Designing a minibinder for a MarR family regulator

How should a small protein cover a surface that is oily in one place and charged right beside it? That was the problem posed by this site on a MarR family DNA-binding transcriptional regulator from Actinomycetota, where leucines and valines lay next to a region rich in arginine.

The target sequence: MVDGLGGLGEDEQRAWQGLLAVMLVGIPQVERTFRAHGLVHIEYGLLNALAGRPLRLSDLAAVGNVSISRLSHRVSKLVDRGYVRLRPDASDGRASVAEITDEGRAVIAAIAPHHARALREVLFDHLSPEQTVALADAMQVVGTKLGACLDGRPPGEDRAGDTTAPGRDH

The starting minibinder, 75 residues long: STQELLLSILRNFREYVAEEFHSEQGDETVPFIDELISLLESPDGGSEEALSIALHGMERHVPIHAELEMNAEPN

In silico complex, binder last:
């Protein structure tokens, strides 16, 4: 009998192996939908954050969990493609504010139904309704403990406190 | 089987990395994936030891995948 790798029980091992399949096989399939529209995953995320409101580059970097230099590279490419425009911050002329354009809104709207279909094909279509609810419950517990709902993403109500619009808000 | 599942995951991930990432990091990642595939394909690839080594090796590819995507350029 296989006892699990380093102490994980049999059910924990099965769950972990499934998560690895999702991360290493499933997510790549979802990411192909962004590439089909000439975007990479982080760019789709940045555009969606900006669709909510214009953001200083420093706040946008925090939303994307990337360094300001990596963010600047991605934003520059989005500006060159006409999806984002930059302007000086009214309260601090040294800071730049990124703003989504109508073209940027159009491209993420075009991707959205394909993104949803990809997630269903990879994951949700394989589950019964009861399994989907169980997964949602389990992942909400884990995500809350890990703090994955922070940084401007609403946690659904269990961490409502200081969470605001993308980034550190303020 | 577990062996067959891990091989399927590794083969799909290898193909994805090779197809989508033509960077120095992507080129360096493929040989490590191939080492795990070769381990699982060996006569002892179904042993508890081989499965443990392969699974731990795959866990290391999760952060590598995230880094590859962070640095990716659109096709």
């Amino acid at each position: 009998m296989v006892d699990g790798l380093g102490g994980l029980g049999e059910d924990e091992q099965r769950a972990w192996q499934g998560l690895l399949a999702v991360m290493l096989v499933g997510i790549p399939q979802v990411e192909r939908t962004f590439r089909a529209h000439g975007l990479v995953h982080i760019e789709y995320g940045l555009l969606n954050a900006l669709a909510g409101r214009p953001l200083r580059l420093s706040d946008l970097a925090a939303v994307g969990n990337v360094s300001i230099s990596r963010l600047s590279h991605r934003v520059s490419k989005l500006v060159d493609r006409g999806y984002v425009r930059l302007r000086p911050d009214a309260s601090d002329g040294r800071a730049s504010v990124a703003e989504i354009t109508d073209e940027g809104r159009a491209v993420i709207a075009a991707i959205a139904p394909h993104h949803a279909r990809a997630l269903r094909e990879v994951l949700f279509d394989h589950l019964s309704p009861e399994q989907t609810v169980a997964l949602a419950d389990a992942m909400q517990v884990v995500g809350t403990k890990l703090g994955a709902c922070l940084d401007g993403r609403p946690p659904g109500e269990d961490r409502a406190g200081d969470t605001t619009a993308p980034g550190r808000d303020h | 089987s577990t062996q067959e599942l891990l091989l399927s995951i590794l083969r799909n991930f290898r193909e994805y990395v090779a197809e989508e990432f033509h960077s120095e990091q992507g080129d360096e990642t493929v040989p490590f994936i191939d080492e795990l595939i070769s381990l699982l394909e060996s006569p002892d690839g179904g042993s508890e030891e081989a499965l443990s080594i392969a699974l731990h090796g795959m866990e290391r590819h999760v952060p590598i995948h995230a880094e590859l995507e962070m640095n990716a350029e659109p096709n």

All structures and binding outcomes here were computed, with nothing measured at the bench. Each variant was compared with the template, meaning the best design up to that point, and every edit was made in the binder.

The first variant, L55N with E59F, was predicted to leave the binder less able to bind. In the binder's third helix, L55 had rested on target L5, while E59 had hydrogen-bonded to target W16 and packed against W16 and L20. The variant could not be placed reliably on the target, and the effects of the two edits could not be separated.

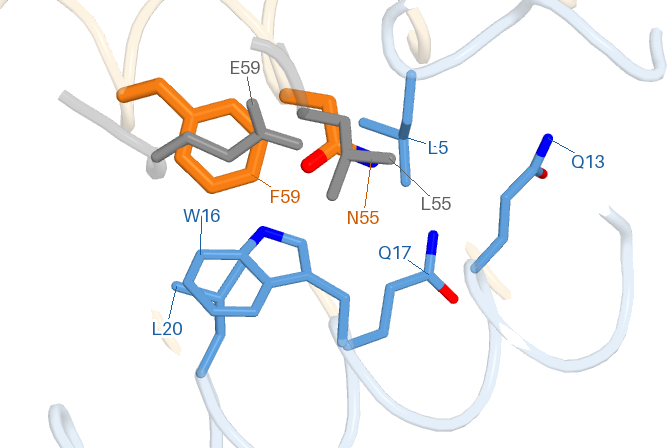
L55N and E59F are shown with target L5, W16 and L20, with old side chains gray, new ones orange and target residues blue. Each close-up shows one of several predicted models, with close polar atoms joined by dashes; the description keeps to bonds found in a majority of the models.

After I9F, predicted affinity was sharply reduced. In the binder's first helix, I9 had nestled among target A21, L24 and V25. No dependable model of the new complex emerged, but a rigid aromatic ring may have been too bulky for a space that suited isoleucine.

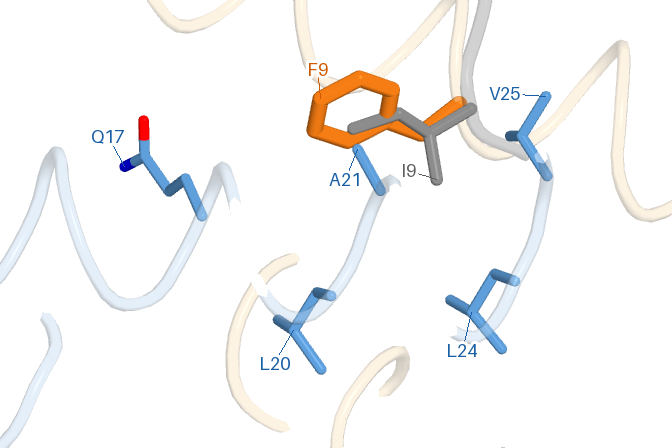
I9F is shown with target A21, L24 and V25.

For L5R with E20Y, the predicted outcome was a large loss of affinity. Both sat in the first helix, where binder L5 had only grazed target Q17, while E20 had formed salt bridges with target R32 and R35. Losing that charge pairing was a plausible cause, although the edits came together and the new arrangement was uncertain.

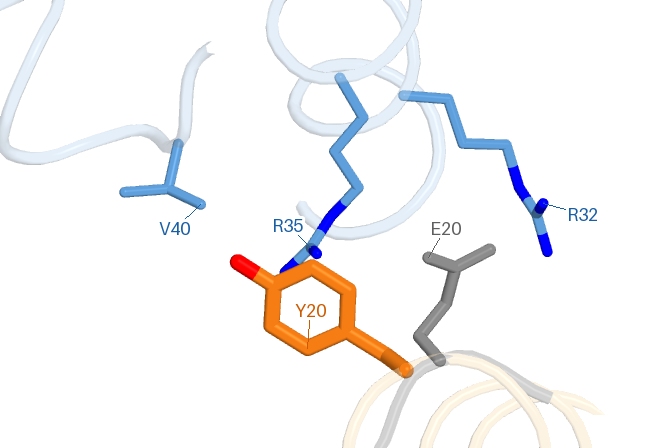
E20Y is overlaid on the earlier design's pose, with target R32, R35 and V40.

With E20D applied, binding was expected to weaken. Aspartate kept the negative charge but was one carbon shorter. Its contacts could not be established, but the result suggested that pairing with target R32 and R35 took reach as well as charge.

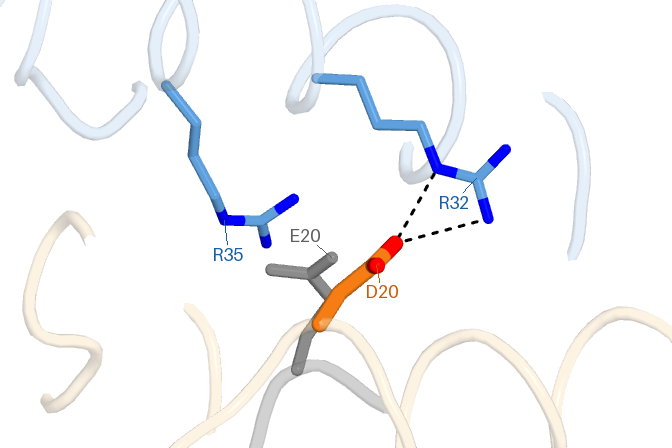
E20D is shown with target R32 and R35.

E67W made the binder bind far worse in the prediction. From the third helix, E67 had formed a salt bridge with target R70. The variant had no trustworthy placement, though a bulky, neutral tryptophan presumably made a poor substitute for that charge pair.

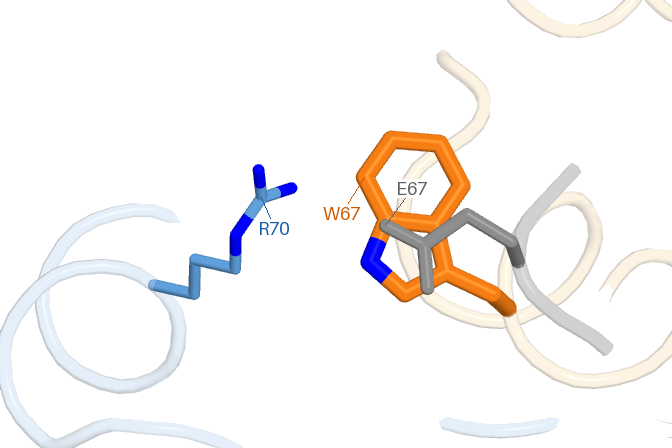
E67W is shown with target R70.

Relative to the template, E73F was predicted to bind worse. E73, in the binder's tail loop, had paired with the positive charge of target K77. Phenylalanine could offer no salt bridge, which may explain the loss, but where its ring went was unresolved.

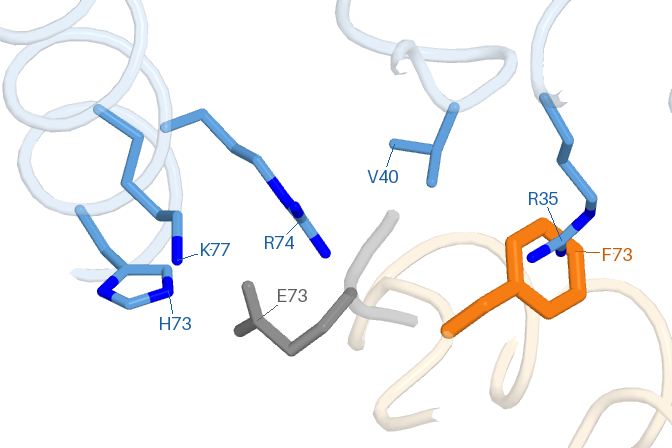
E73F is overlaid on the earlier design's pose, with target H73, R74 and K77.

The L6Y variant was predicted to leave the binder better able to bind. In the first helix, L6 had made no consistent contact, whereas tyrosine packed against target Q17 and hydrogen-bonded to it. A longer side chain with a polar tip apparently suited the glutamine's amide. This variant replaced the starting design as the template.

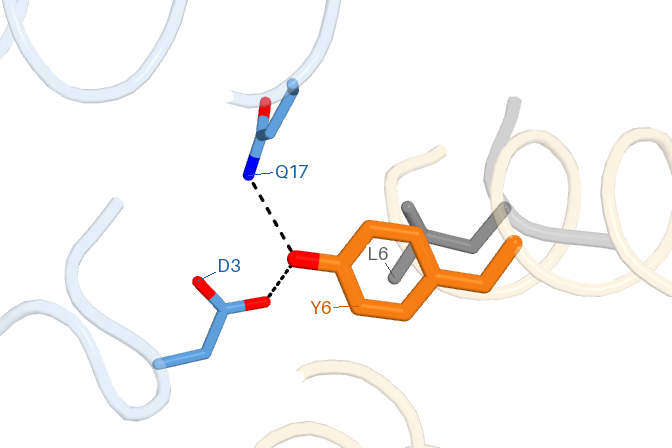
L6Y is shown with target D3 and Q17.

Computed affinity after E59Y was greatly reduced. The edit removed the glutamate that had hydrogen-bonded to target W16 and lain against L20, and left no convincing bound arrangement. A slim hydrogen-bond acceptor may have fitted beside the tryptophan better than a broad ring did.

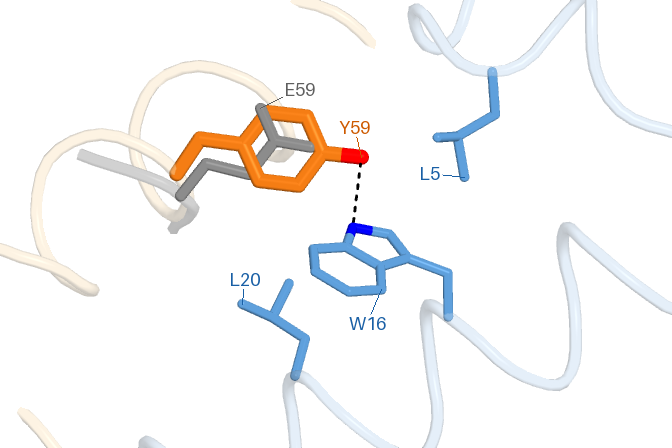
E59Y is shown with target L5, W16 and L20.

For E20F with E59K, the prediction was a large loss of affinity. One edit removed the acid facing target R32 and R35, and the other reversed the charge beside target W16. Either could have done the damage, and the modelled complex was too uncertain to show new contacts.

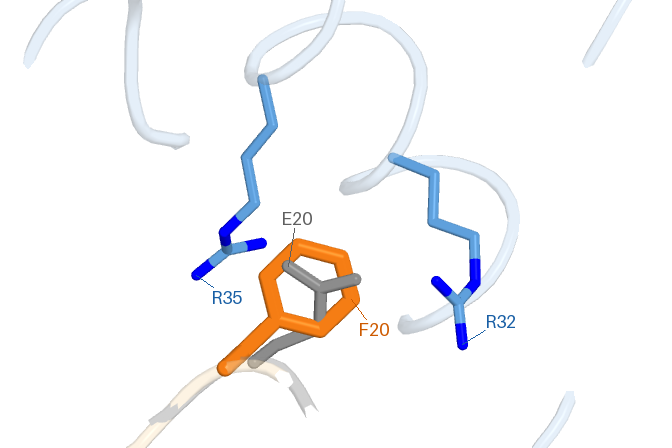
E20F is overlaid on the earlier design's pose, with target R32 and R35.

With M58R applied, binding was expected to fall steeply. In the third helix, M58 had lain against target L24. The arginine's position could not be pinned down, but pressing a charge against leucine would likely mean giving up water with no polar partner in return.

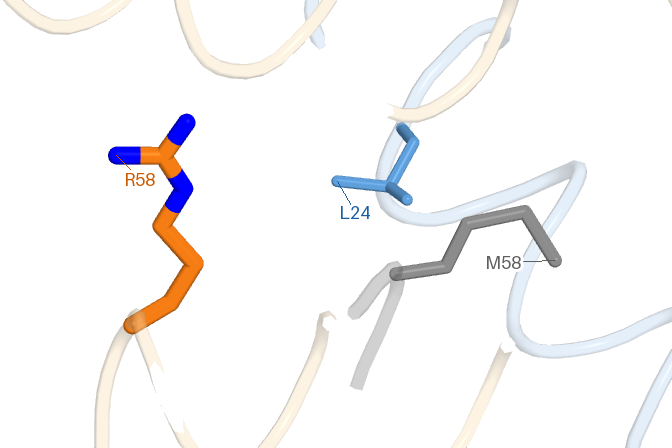
M58R is overlaid on the earlier design's pose, with target L24.

Together, S52T and P74I made the binder bind better in the prediction. In the third helix, S52 had only brushed target D3 and G4; threonine packed against target V2 and G4 and hydrogen-bonded to the G4 backbone. In the tail, isoleucine covered target G38, L39 and V40, as proline had, while binder E73 stopped packing against target K77 but kept its salt bridge. Added nonpolar surface may have helped at either position, and both edits were carried forward.

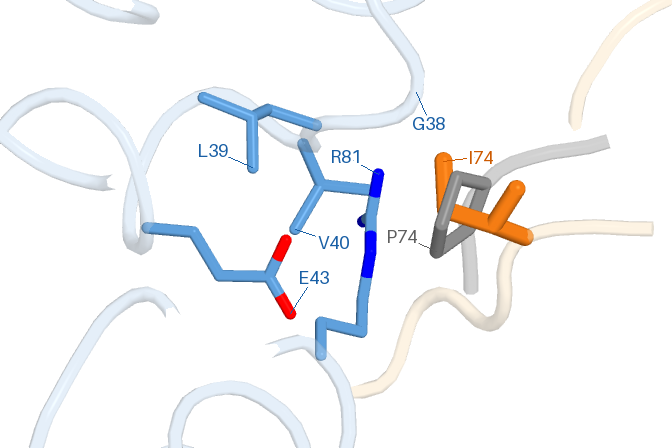
P74I is shown with target G38, L39 and V40.

Relative to this new template, E69Q with E73A was predicted to bind far worse. In the third helix, E69 had sat near the like charge of target E31 but formed a salt bridge with target R35. Glutamine hydrogen-bonded to target E31 and H41 and gave up that bridge. Alanine lost the glutamate's links to target H73 and K77. Elsewhere, binder N71 gained a hydrogen bond to target R70, and binder Y16 came away from target R32. The lost charge pairs seemed to outweigh any relief from repulsion, though neither edit was tested alone.

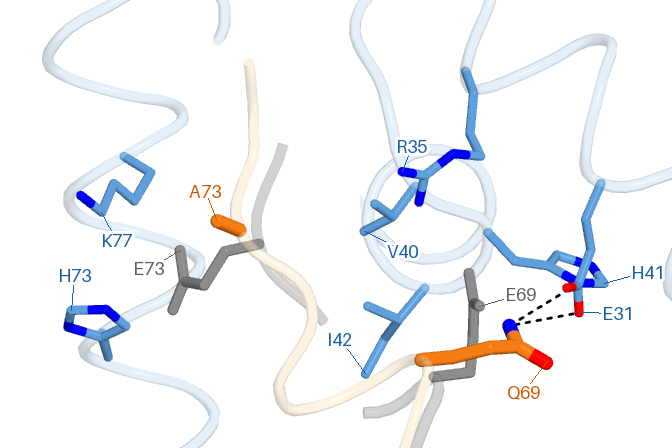
E69Q and E73A are shown with target E31, R35, H41, H73 and K77.

The E20D variant, made this time from the updated template, was predicted to be far less able to bind. Aspartate kept the salt bridge to target R32, but the bridge and packing with target R35 gave way to a backbone hydrogen bond. Binder Y16 also lost its packing against R32, and new contacts with target M1 and V2 evidently did not compensate. Again, the shorter acid appeared to lack reach.

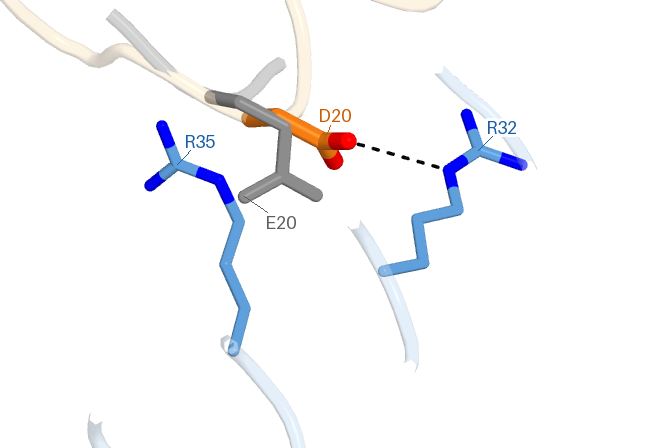
E20D is shown beside target R32 and R35.

After H61L, predicted affinity improved. In the third helix, histidine had scarcely reached target L24, whereas leucine packed against it, and binder F13 gained contact with target P28. Replacing a polar ring with a hydrocarbon side chain probably extended the water-excluding patch around L24. The edit joined the template.

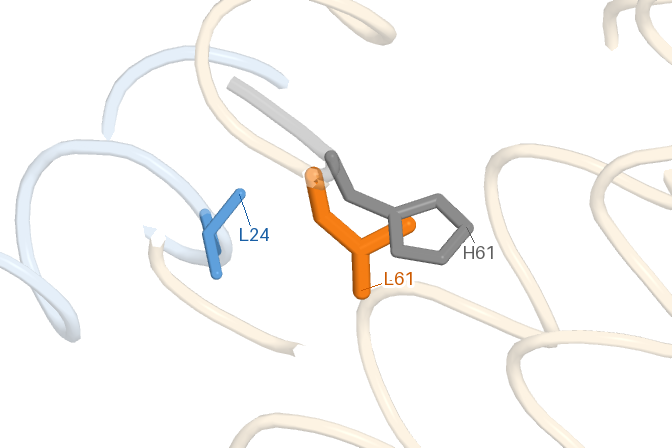
H61L is shown with target L24.

For F13Y, the predicted outcome was essentially no change in affinity. Either ring, projecting from the first helix, lay against target L24 and P28, so the hydroxyl seemed to add little. Binder H65 traded packing with target I27 and P28 for E31, and binder E69 gained packing with target H41. The template kept phenylalanine.

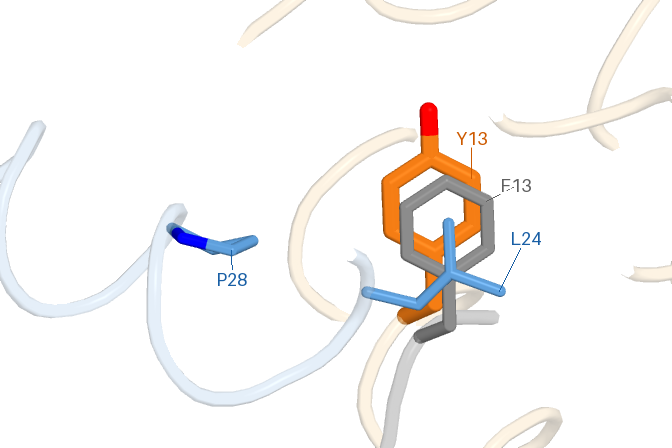
F13Y is shown with target L24 and P28.

With L61P applied, modelled binding was much reduced. Proline still touched target L24, but binder M58 lost that contact and binder F13 lost target P28, while new contacts formed with target L5 and I42. Proline lacks the backbone hydrogen that helps hold a helix together, so it may have distorted the third helix and displaced its neighbors.

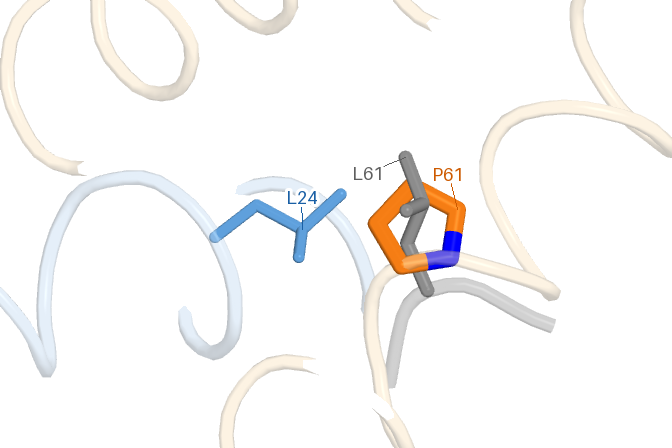
L61P is shown with target L24.

E48D made no appreciable difference to predicted binding. Neither acid, early in the third helix, kept up any contact with the target. The shortening that had been costly at binder position 20 presumably mattered little with no partner to reach. The template kept E48.

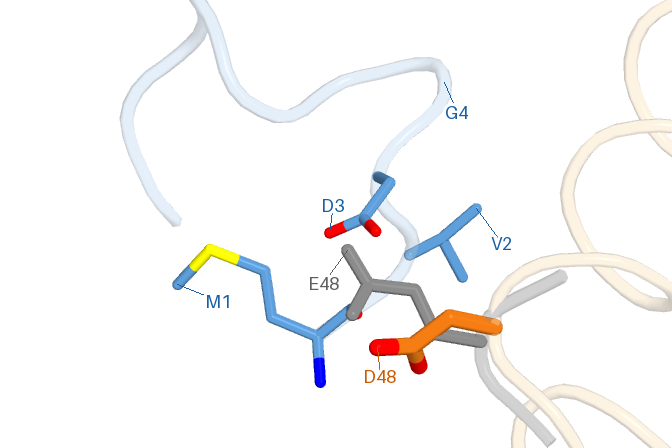
E48D is shown with target M1, V2, D3 and G4.

Relative to the template, E59W with E67W was predicted to bind far worse. Binder W59 packed against target W16, L19 and L20 but lost the hydrogen bond to W16, and binder M58 gained contact with L20. Binder W67 merely skimmed target R70, where glutamate had formed a salt bridge. Extra packing apparently could not replace the polar pairings, although E67W alone had been very damaging earlier, so the share due to E59W was unclear.

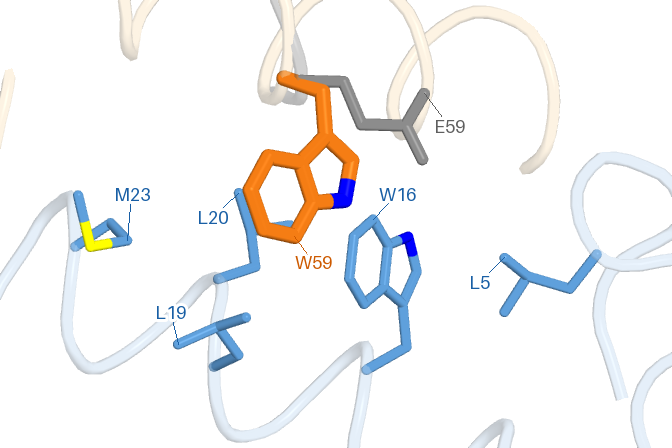
E59W is shown with target W16, L19 and L20.

The best design overall carried L6Y, S52T, H61L and P74I. It was predicted to bind far better than the start, and its interface was modelled with confidence.

Its sequence: STQELYLSILRNFREYVAEEFHSEQGDETVPFIDELISLLESPDGGSEEALTIALHGMERLVPIHAELEMNAEIN

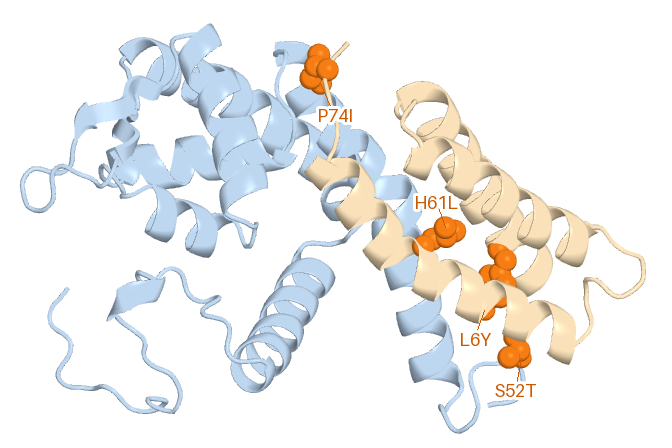
The whole final complex is shown with the target pale blue, the binder pale orange and the side chains that differ from the start as orange spheres.

So what did this target want from a binder? The predictions favored a well-fitted nonpolar center, with binder I9, F13, M58, L61 and V62 gathered around target L24; tyrosine served about as well at position 13. Toward the edges, they favored a tyrosine at binder position 6 to reach target Q17 and, judged only as a pair, threonine at 52 against target G4 with isoleucine at 74 against the target loop from G38 to V40.

They also favored glutamates with specific partners: binder E20 for target R32 and R35, binder E59 for target W16, binder E67 for target R70 and binder E73 for target K77. The case for binder E69 opposite target R35 was less direct. The changes to avoid, by these predictions, were aromatic rings in place of the paired acids, a shorter acid at position 20, a bulky ring at 9, a positive charge at 58 and proline within the helix at 61.